A leucine on a loop, close to an arginine and a proline, is the landmark of this site on the immunity protein Imm1 from Kribbella solani. Neighbouring strands and loops add tyrosines and acidic side chains.

The target sequence, which may be one domain of the protein: MTFTISAYFGSDGYEMPVETEAGVSNFIAHLLAEAKKDADNNLAALYINERPKNERGLPDHEIRVGINPKLSAAALGFTDVDGSFYAQGKRDGDADVPYFSEGHDESFPPDSVVTVELIRKAIMEMLTTGKRATDVNWKSVY

The starting design, a minibinder of 65 residues: MSRKSRKKLLRKIARIYLRYKNNGPDLDEDEVVEEIREVLDSIPDLDPEEREELFEEYADYILNN

The predicted pose of the binder on its target:
Amino acid sequence: MTFTISAYFGSDGYEMPVETEAGVSNFIAHLLAEAKKDADNNLAALYINERPKNERGLPDHEIRVGINPKLSAAALGFTDVDGSFYAQGKRDGDADVPYFSEGHDESFPPDSVVTVELIRKAIMEMLTTGKRATDVNWKSVY
Amino acid sequence: MSRKSRKKLLRKIARIYLRYKNNGPDLDEDEVVEEIREVLDSIPDLDPEEREELFEEYADYILNN
Repeated sequence: MTFTISAYFGSDGYEMPVETEAGVSNFIAHLLAEAKKDADNNLAALYINERPKNERGLPDHEIRVGINPKLSAAALGFTDVDGSFYAQGKRDGDADVPYFSEGHDESFPPDSVVTVELIRKAIMEMLTTGKRATDVNWKSVY
Repeated sequence: MSRKSRKKLLRKIARIYLRYKNNGPDLDEDEVVEEIREVLDSIPDLDPEEREELFEEYADYILNN
């Protein structure tokens, strides 16, 4: 892997390095375990460490991964200076699909339900390229 | 401020910045300013003077860039 990822969960200060295929599997297992223990902690933020920061030290992107076992749902988001995107997947009714981090709810569009395997492959690609995954049907969030 | 707190601050400010940059015309500037203040208030080892300096810096940067 050419790049490394830092993953953050709802609690302050827990940072998980995601650098290898095993690291991606550990991240997914941890997020799922946290989501089962605490419905308010099922959305993680990930950052590709080697991407440049701006003049204020701000990351130029954010990866969002949610797993909601109660709804049998998972979601993948990517935001950068070009836009805010989500991975289009299966439609789960007409309502937004909820995820939670740090006591805040965040919803993805109704057609955002993807598989954990899609999320795994996307993270593996980003560890290789340092860029938004290409083998994902991205849609813009307005 | 600790390295850990600085990383958390930068991630949370970046989220506001990217959202505003992507959706600025449709966002209420007062709500953006309030979000910046909430982030800074959430940082446990940030003294009040530094908090106010960073608030002014980030509000100016995000709203004007």

The binder's first helix runs past that leucine, the target's Leu58, and across the strands, while its third helix meets the loop at the target's Arg56. Every structure here, and every verdict on binding, comes from computation rather than measurement. Each round makes changes to the working design, the best binder so far.

## Round 1: positions 14 and 61

What follows from changing alanine 14 to glycine and tyrosine 61 to phenylalanine? Ala14, in the first helix, rests on the target's Pro59. Tyr61, in the third, hydrogen-bonds to the target's Asn54 and Glu55 and leans on Arg56.

Predicted binding is improved, and both changes enter the working design. Phe61 gives up the hydrogen bonds but lies along the same loop and reaches the target's Leu58, while Gly14 only grazes it. The ring may matter more than its hydroxyl, though neither change can be credited alone.

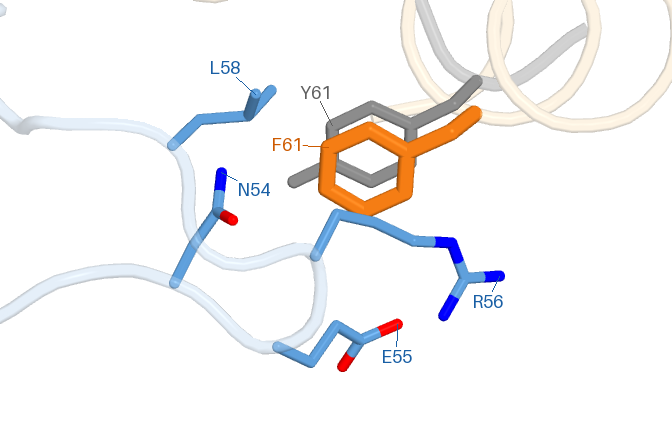
Tyrosine 61 to phenylalanine, with the old side chain gray, the new one orange, and the target's Asn54, Glu55, Arg56 and Leu58 blue. Only one of the repeated predictions is pictured each time, with dashes for its possible hydrogen bonds; a bond that most other predictions lack is treated as absent in the text.

## Round 2: positions 22 and 57

The binder's Asn22 hydrogen-bonds to the target's backbone at Asp80 and Gly83, and Glu57 forms a salt bridge with the target's Arg56. How do asparagine 22 to glutamate and glutamate 57 to serine fare?

The pair is predicted to bind more weakly and is dropped. Glu22 bonds to the target's Tyr142 instead, and Ser57 hardly reaches Arg56. Losing either the amide's backbone bonds or the charge pair could be responsible.

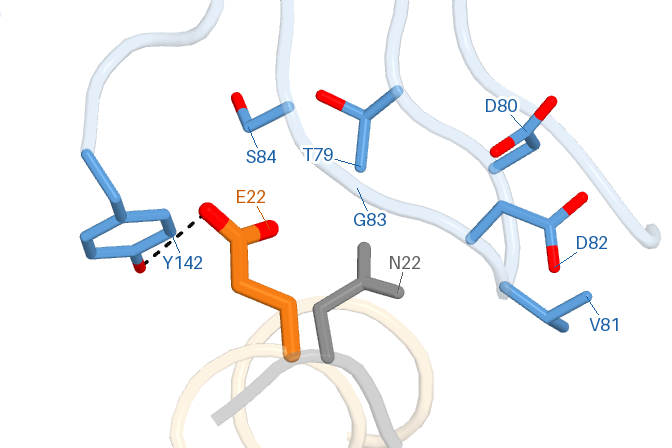
Asparagine 22 to glutamate, beside the target's Asp80, Gly83, Ser84 and Tyr142.

## Round 3: position 18

Leu18, in the binder's first helix, nestles among the target's Asp60, His61, Thr79, Asp80 and Val81. With acids nearby, what does leucine 18 to arginine do?

It brings a large predicted loss, so leucine stays. Arg18 bonds to the backbone of the target's Pro59 and lies against Glu62, and the binder shifts. A long, charged side chain probably cannot replace leucine's compact fit, even in acidic surroundings.

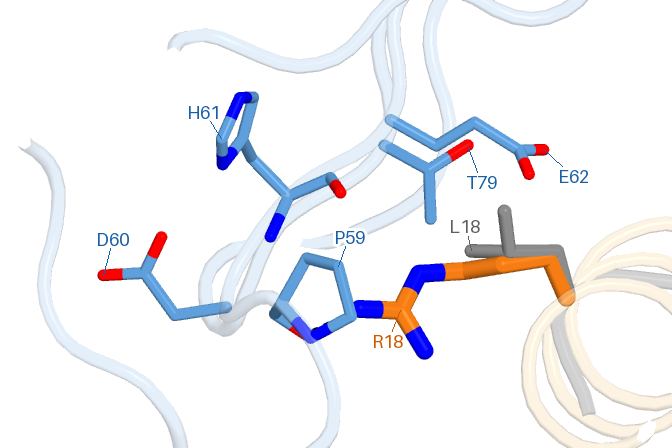
Leucine 18 to arginine near the target's Pro59, His61 and Glu62, with the old binder laid onto the new pose.

## Round 4: position 61

Does phenylalanine 61 to tryptophan make a difference, given that the present ring covers the target's Asn54, Glu55, Arg56 and Leu58?

Predicted binding is essentially unchanged, and Phe61 is retained. Trp61 hydrogen-bonds to the target's Glu55 and still meets Arg56, but leaves Asn54 and Leu58. The new bond may roughly offset the lost packing.

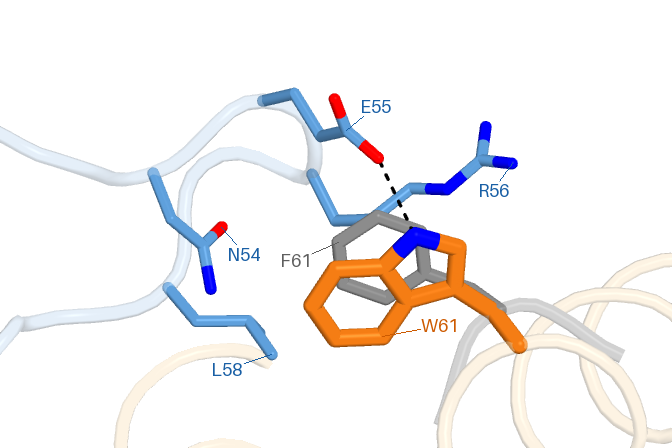
Phenylalanine 61 to tryptophan, with the target's Asn54, Glu55, Arg56 and Leu58.

## Round 5: positions 15, 57 and 61

The binder's Arg15 pairs with the target's Glu62 and bonds to His104, although it sits near the like charge of Arg64. Binder residues Glu57 and Phe61 both touch the target's Arg56. What comes of arginine 15 to leucine, glutamate 57 to tyrosine and phenylalanine 61 to serine?

Predicted binding is sharply reduced, and none is kept. Leu15 touches the target's Glu62 and Thr79, while Tyr57 and Ser61 hydrogen-bond to its Arg56. These contacts seem a poor exchange for the salt bridges and the phenyl ring.

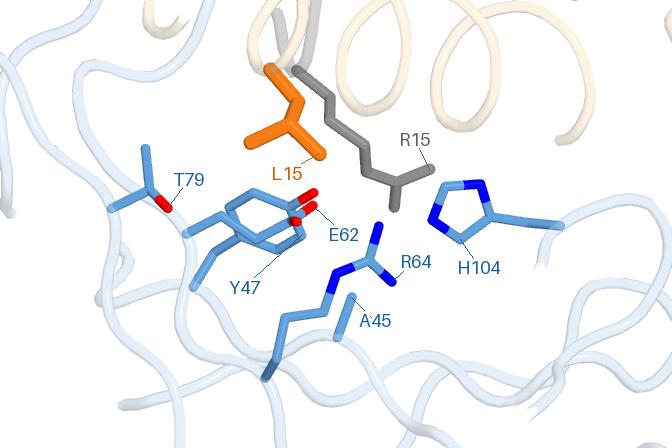
Arginine 15 to leucine, among the target's Glu62, Arg64, Thr79 and His104.

## Round 6: positions 11, 13 and 18

How does the first helix take arginine 11 to histidine, isoleucine 13 to valine and leucine 18 to tyrosine? Arg11 lies on the target's Tyr8 and Tyr47, Ile13 on its Leu58, and Leu18 around its His61 and Thr79.

The prediction is about level, so the working design stands. The binder shifts, with His11 still on the target's Tyr8 and Val13 on its Leu58. Tyr18 bonds to the target's backbone at Pro59 and His61, and new salt bridges elsewhere may help balance what is lost.

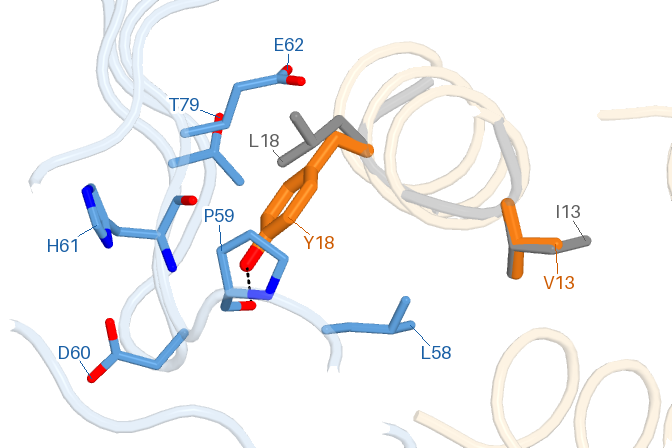
Leucine 18 to tyrosine and isoleucine 13 to valine near the target's Leu58, Pro59 and His61, with the old binder laid onto the new pose.

## Round 7: positions 11 and 15

The binder's Arg11 covers the target's Tyr8 and Tyr47, and Arg15 pairs with the target's Glu62. What happens with arginine 11 to serine and arginine 15 to tyrosine?

This design is predicted to bind far more weakly and is set aside. Ser11 contacts the target's Tyr47 but not Tyr8. Tyr15 hydrogen-bonds to the target's Glu106 but cannot form a salt bridge with Glu62. Either loss could contribute, as could Phe61's reduced contact with the target loop.

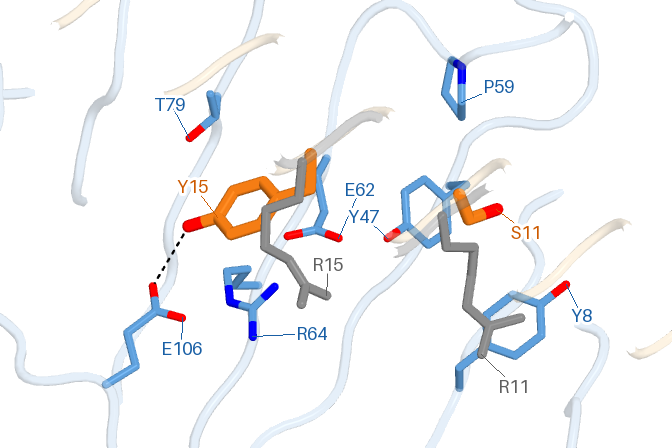
Arginine 15 to tyrosine and arginine 11 to serine, with the target's Tyr8, Tyr47, Glu62 and Glu106.

## Round 8: position 13

Ile13 in the binder sits against the target's Leu58. What is the effect of isoleucine 13 to leucine, which moves a branch of the side chain?

The result is a predicted gain, and Leu13 is carried forward. It only brushes the target's Leu58, but the binder's Tyr58 now packs there and bonds to the backbone of the target's Arg56. Leucine suits helices well and may let the third helix settle against the loop.

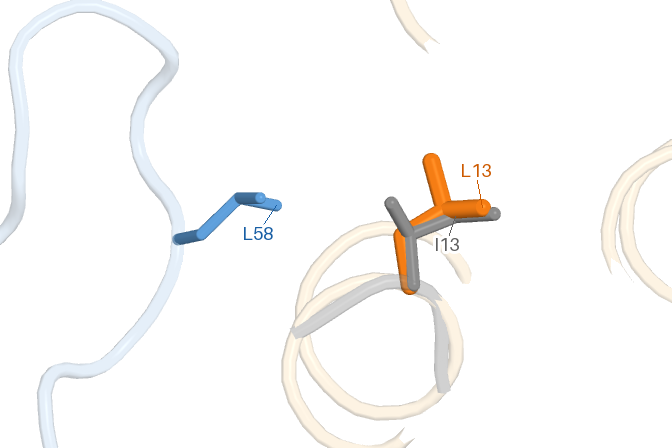
Isoleucine 13 to leucine, next to the target's Leu58.

## Round 9: positions 12, 15 and 28

What should we expect from lysine 12 to glycine, arginine 15 to asparagine and aspartate 28 to threonine? Arg15 has its salt bridge to the target's Glu62, whereas Lys12 and the binder loop residue Asp28 make no lasting target contact.

The design is predicted to bind more tightly, and all three changes stay. Asn15 hydrogen-bonds to the target's Glu62, while Gly12 and Thr28 remain out of steady contact. A neutral amide may satisfy Glu62 without repelling the target's nearby Arg64, but its contribution is not isolated.

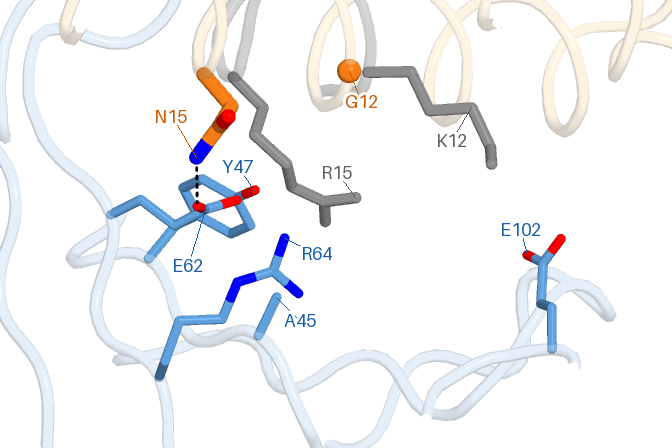
Arginine 15 to asparagine and lysine 12 to glycine, with the target's Glu62, Arg64 and Glu102.

## Round 10: positions 13 and 22

The binder's Leu13 skims the target's Leu58, and Asn22 bonds to the target's Asp80, Gly83 and Ser84. Where do leucine 13 to lysine and asparagine 22 to histidine lead?

They lead to a large predicted loss and are discarded. The binder cannot be placed reliably, so there are no new contacts to explain it. A charge at 13 or a ring at 22 might each disturb the fit.

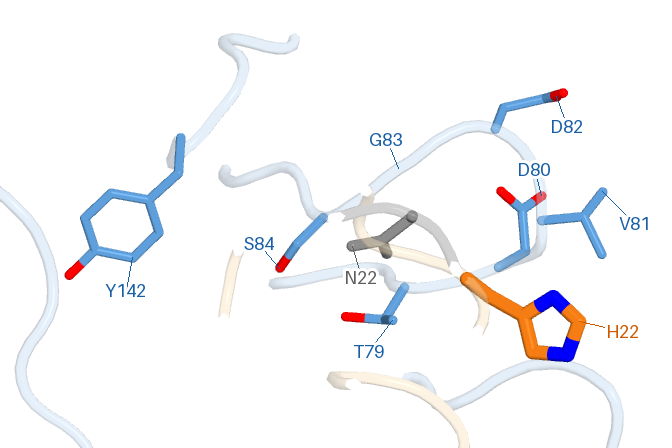
Asparagine 22 to histidine, with the target's Asp80, Gly83 and Ser84.

## Round 11: positions 11 and 58

What about arginine 11 to leucine with tyrosine 58 to tryptophan? Arg11 rests on the target's Tyr8 and Tyr47, and the binder's Tyr58 touches the target's Leu58 while bonding to the Arg56 backbone.

Predicted binding falls steeply, and neither is adopted. Leu11 still meets both target tyrosines and adds Pro59. Trp58 stays on the loop without the backbone bond, and the binder's Phe61 loses the target's Asn54 and Leu58. The bigger ring may crowd its neighbour, though Leu11 could share the blame.

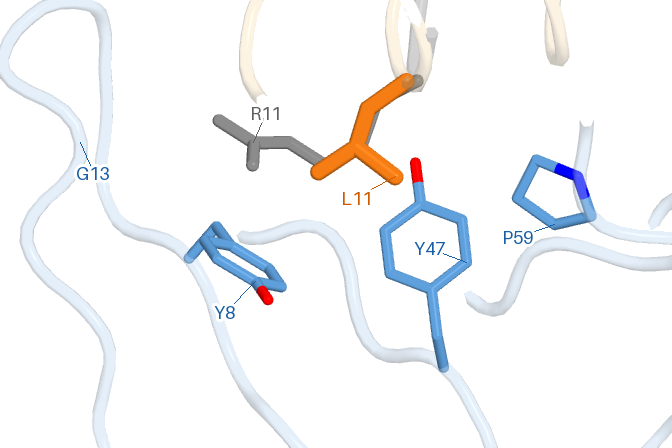
Arginine 11 to leucine, by the target's Tyr8, Tyr47 and Pro59.

## Round 12: positions 10, 13 and 18

The binder's Leu10 and, faintly, Leu13 touch the target's Leu58, while Leu18 lies by the target's His61 and Thr79. How does the site respond to leucine 10 to phenylalanine, leucine 13 to phenylalanine and leucine 18 to tyrosine?

Much weaker binding is predicted, so the leucines remain. Both phenylalanines scarcely meet the target. Tyr18 bonds to its backbone, but the binder shifts and Asn15 loses its bond to the target's Glu62. Since Tyr18 is tolerated in round 6, the combined bulk is a likelier cause than tyrosine alone.

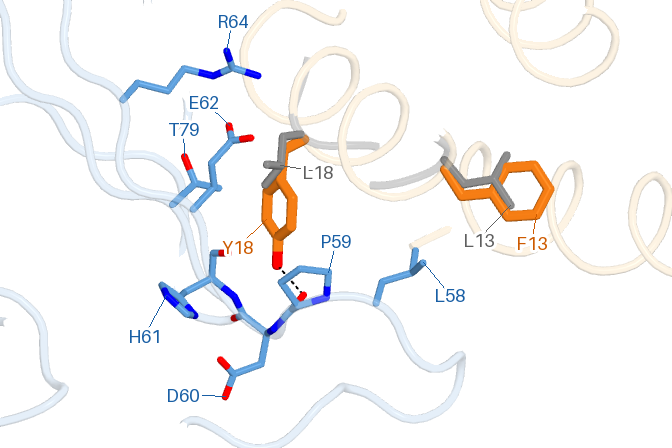
Leucine 18 to tyrosine and leucine 13 to phenylalanine near the target's Leu58, His61 and Glu62, with the old binder laid onto the new pose.

## Round 13: positions 19, 58 and 61

What results from arginine 19 to methionine, tyrosine 58 to phenylalanine and phenylalanine 61 to leucine? Arg19 just grazes the target's Thr79, Ser84 and Tyr142, while both rings lie against its Arg56 and Leu58.

The predicted loss is large, and the working design stands. No trustworthy arrangement of the complex emerges, leaving the cause uncertain. Removing the hydroxyl at 58 and the ring at 61 plausibly undermines contact with the loop.

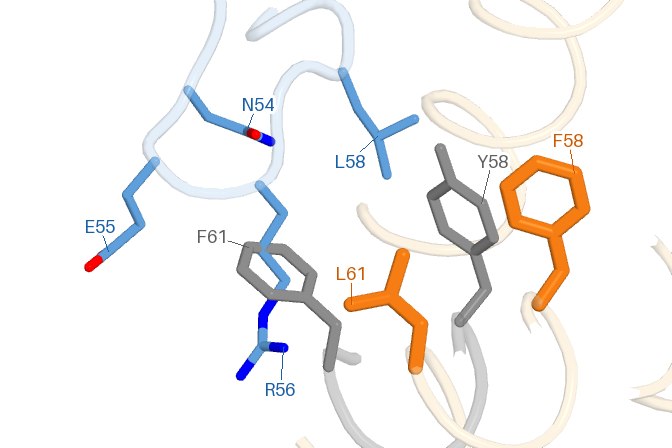
Phenylalanine 61 to leucine and tyrosine 58 to phenylalanine, with the target's Asn54, Glu55, Arg56 and Leu58.

## Round 14: position 8

Early in the first helix, Lys8 touches the target's Ser11 and pairs with its Glu102. Does lysine 8 to arginine matter?

Predicted binding holds about steady, and lysine is kept. Arg8 has no persistent target contact, which suggests that this salt bridge contributes little.

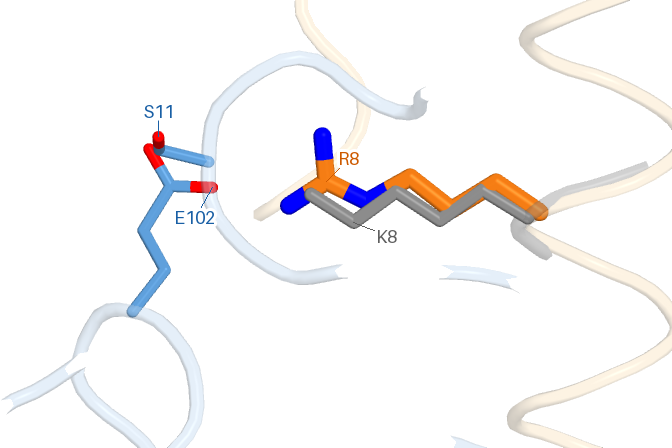
Lysine 8 to arginine, with the target's Ser11 and Glu102.

## Round 15: position 38

Glu38, in the binder's second helix, makes no steady contact with the target. What does glutamate 38 to alanine do?

It leaves predicted binding much the same and is not taken up. Ala38 is also away from the interface, which probably explains the indifference.

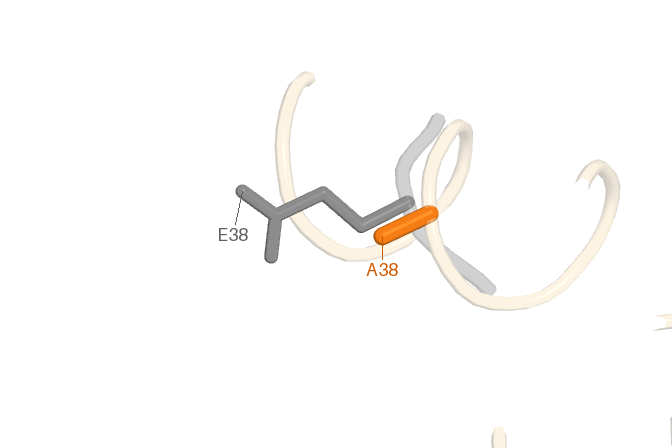
Glutamate 38 to alanine, with no target residue close enough to draw.

## Round 16: positions 22 and 58

The binder's Asn22 bonds to the target's backbone at Asp80 and Gly83, and its Tyr58 does so at Arg56. How do asparagine 22 to histidine and tyrosine 58 to threonine turn out?

Predicted binding is greatly reduced, and both are rejected. His22 merely rests on the target's Val81, and Thr58 hardly reaches its Arg56. The loss of backbone bonds in both regions is the likely reason, though the shares cannot be separated.

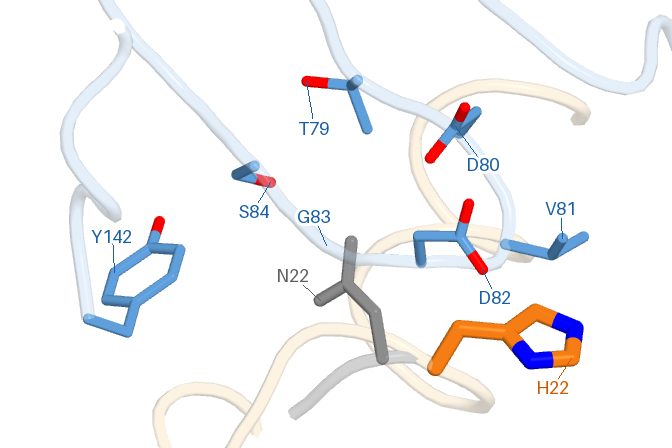
Asparagine 22 to histidine, beside the target's Asp80, Val81, Gly83 and Ser84.

## The resulting design

The best design overall is the one from round 9: MSRKSRKKLLRGLGNIYLRYKNNGPDLTEDEVVEEIREVLDSIPDLDPEEREELFEEYADFILNN

It carries Gly12, Leu13, Gly14, Asn15, Thr28 and Phe61, and is predicted to bind far more tightly than the start.

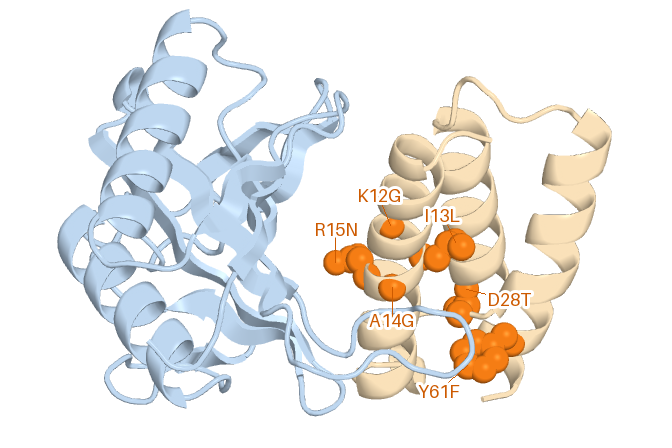
The whole final complex, with the target pale blue, the binder pale orange and the side chains that differ from the start as orange spheres.

The predictions favor a binder that wraps the target's Arg56 and Leu58. On the binder, that means a tyrosine at 58 bonding to backbone, an aromatic ring at 61 and a glutamate at 57, supported by Leu10, Leu13 and Tyr17. Along the first helix they favor arginine at 11 over the target's tyrosines, a hydrogen-bonding partner such as asparagine at 15 for the target's Glu62, leucine at 18, and asparagine at 22 for the target's backbone at Asp80 and Gly83.

They argue directly against arginine at 18. From combined changes only, they also discourage replacing the binder's Asn22 or Tyr58, removing the ring at 61, putting leucine or tyrosine at 15, and loading the first helix with several large rings.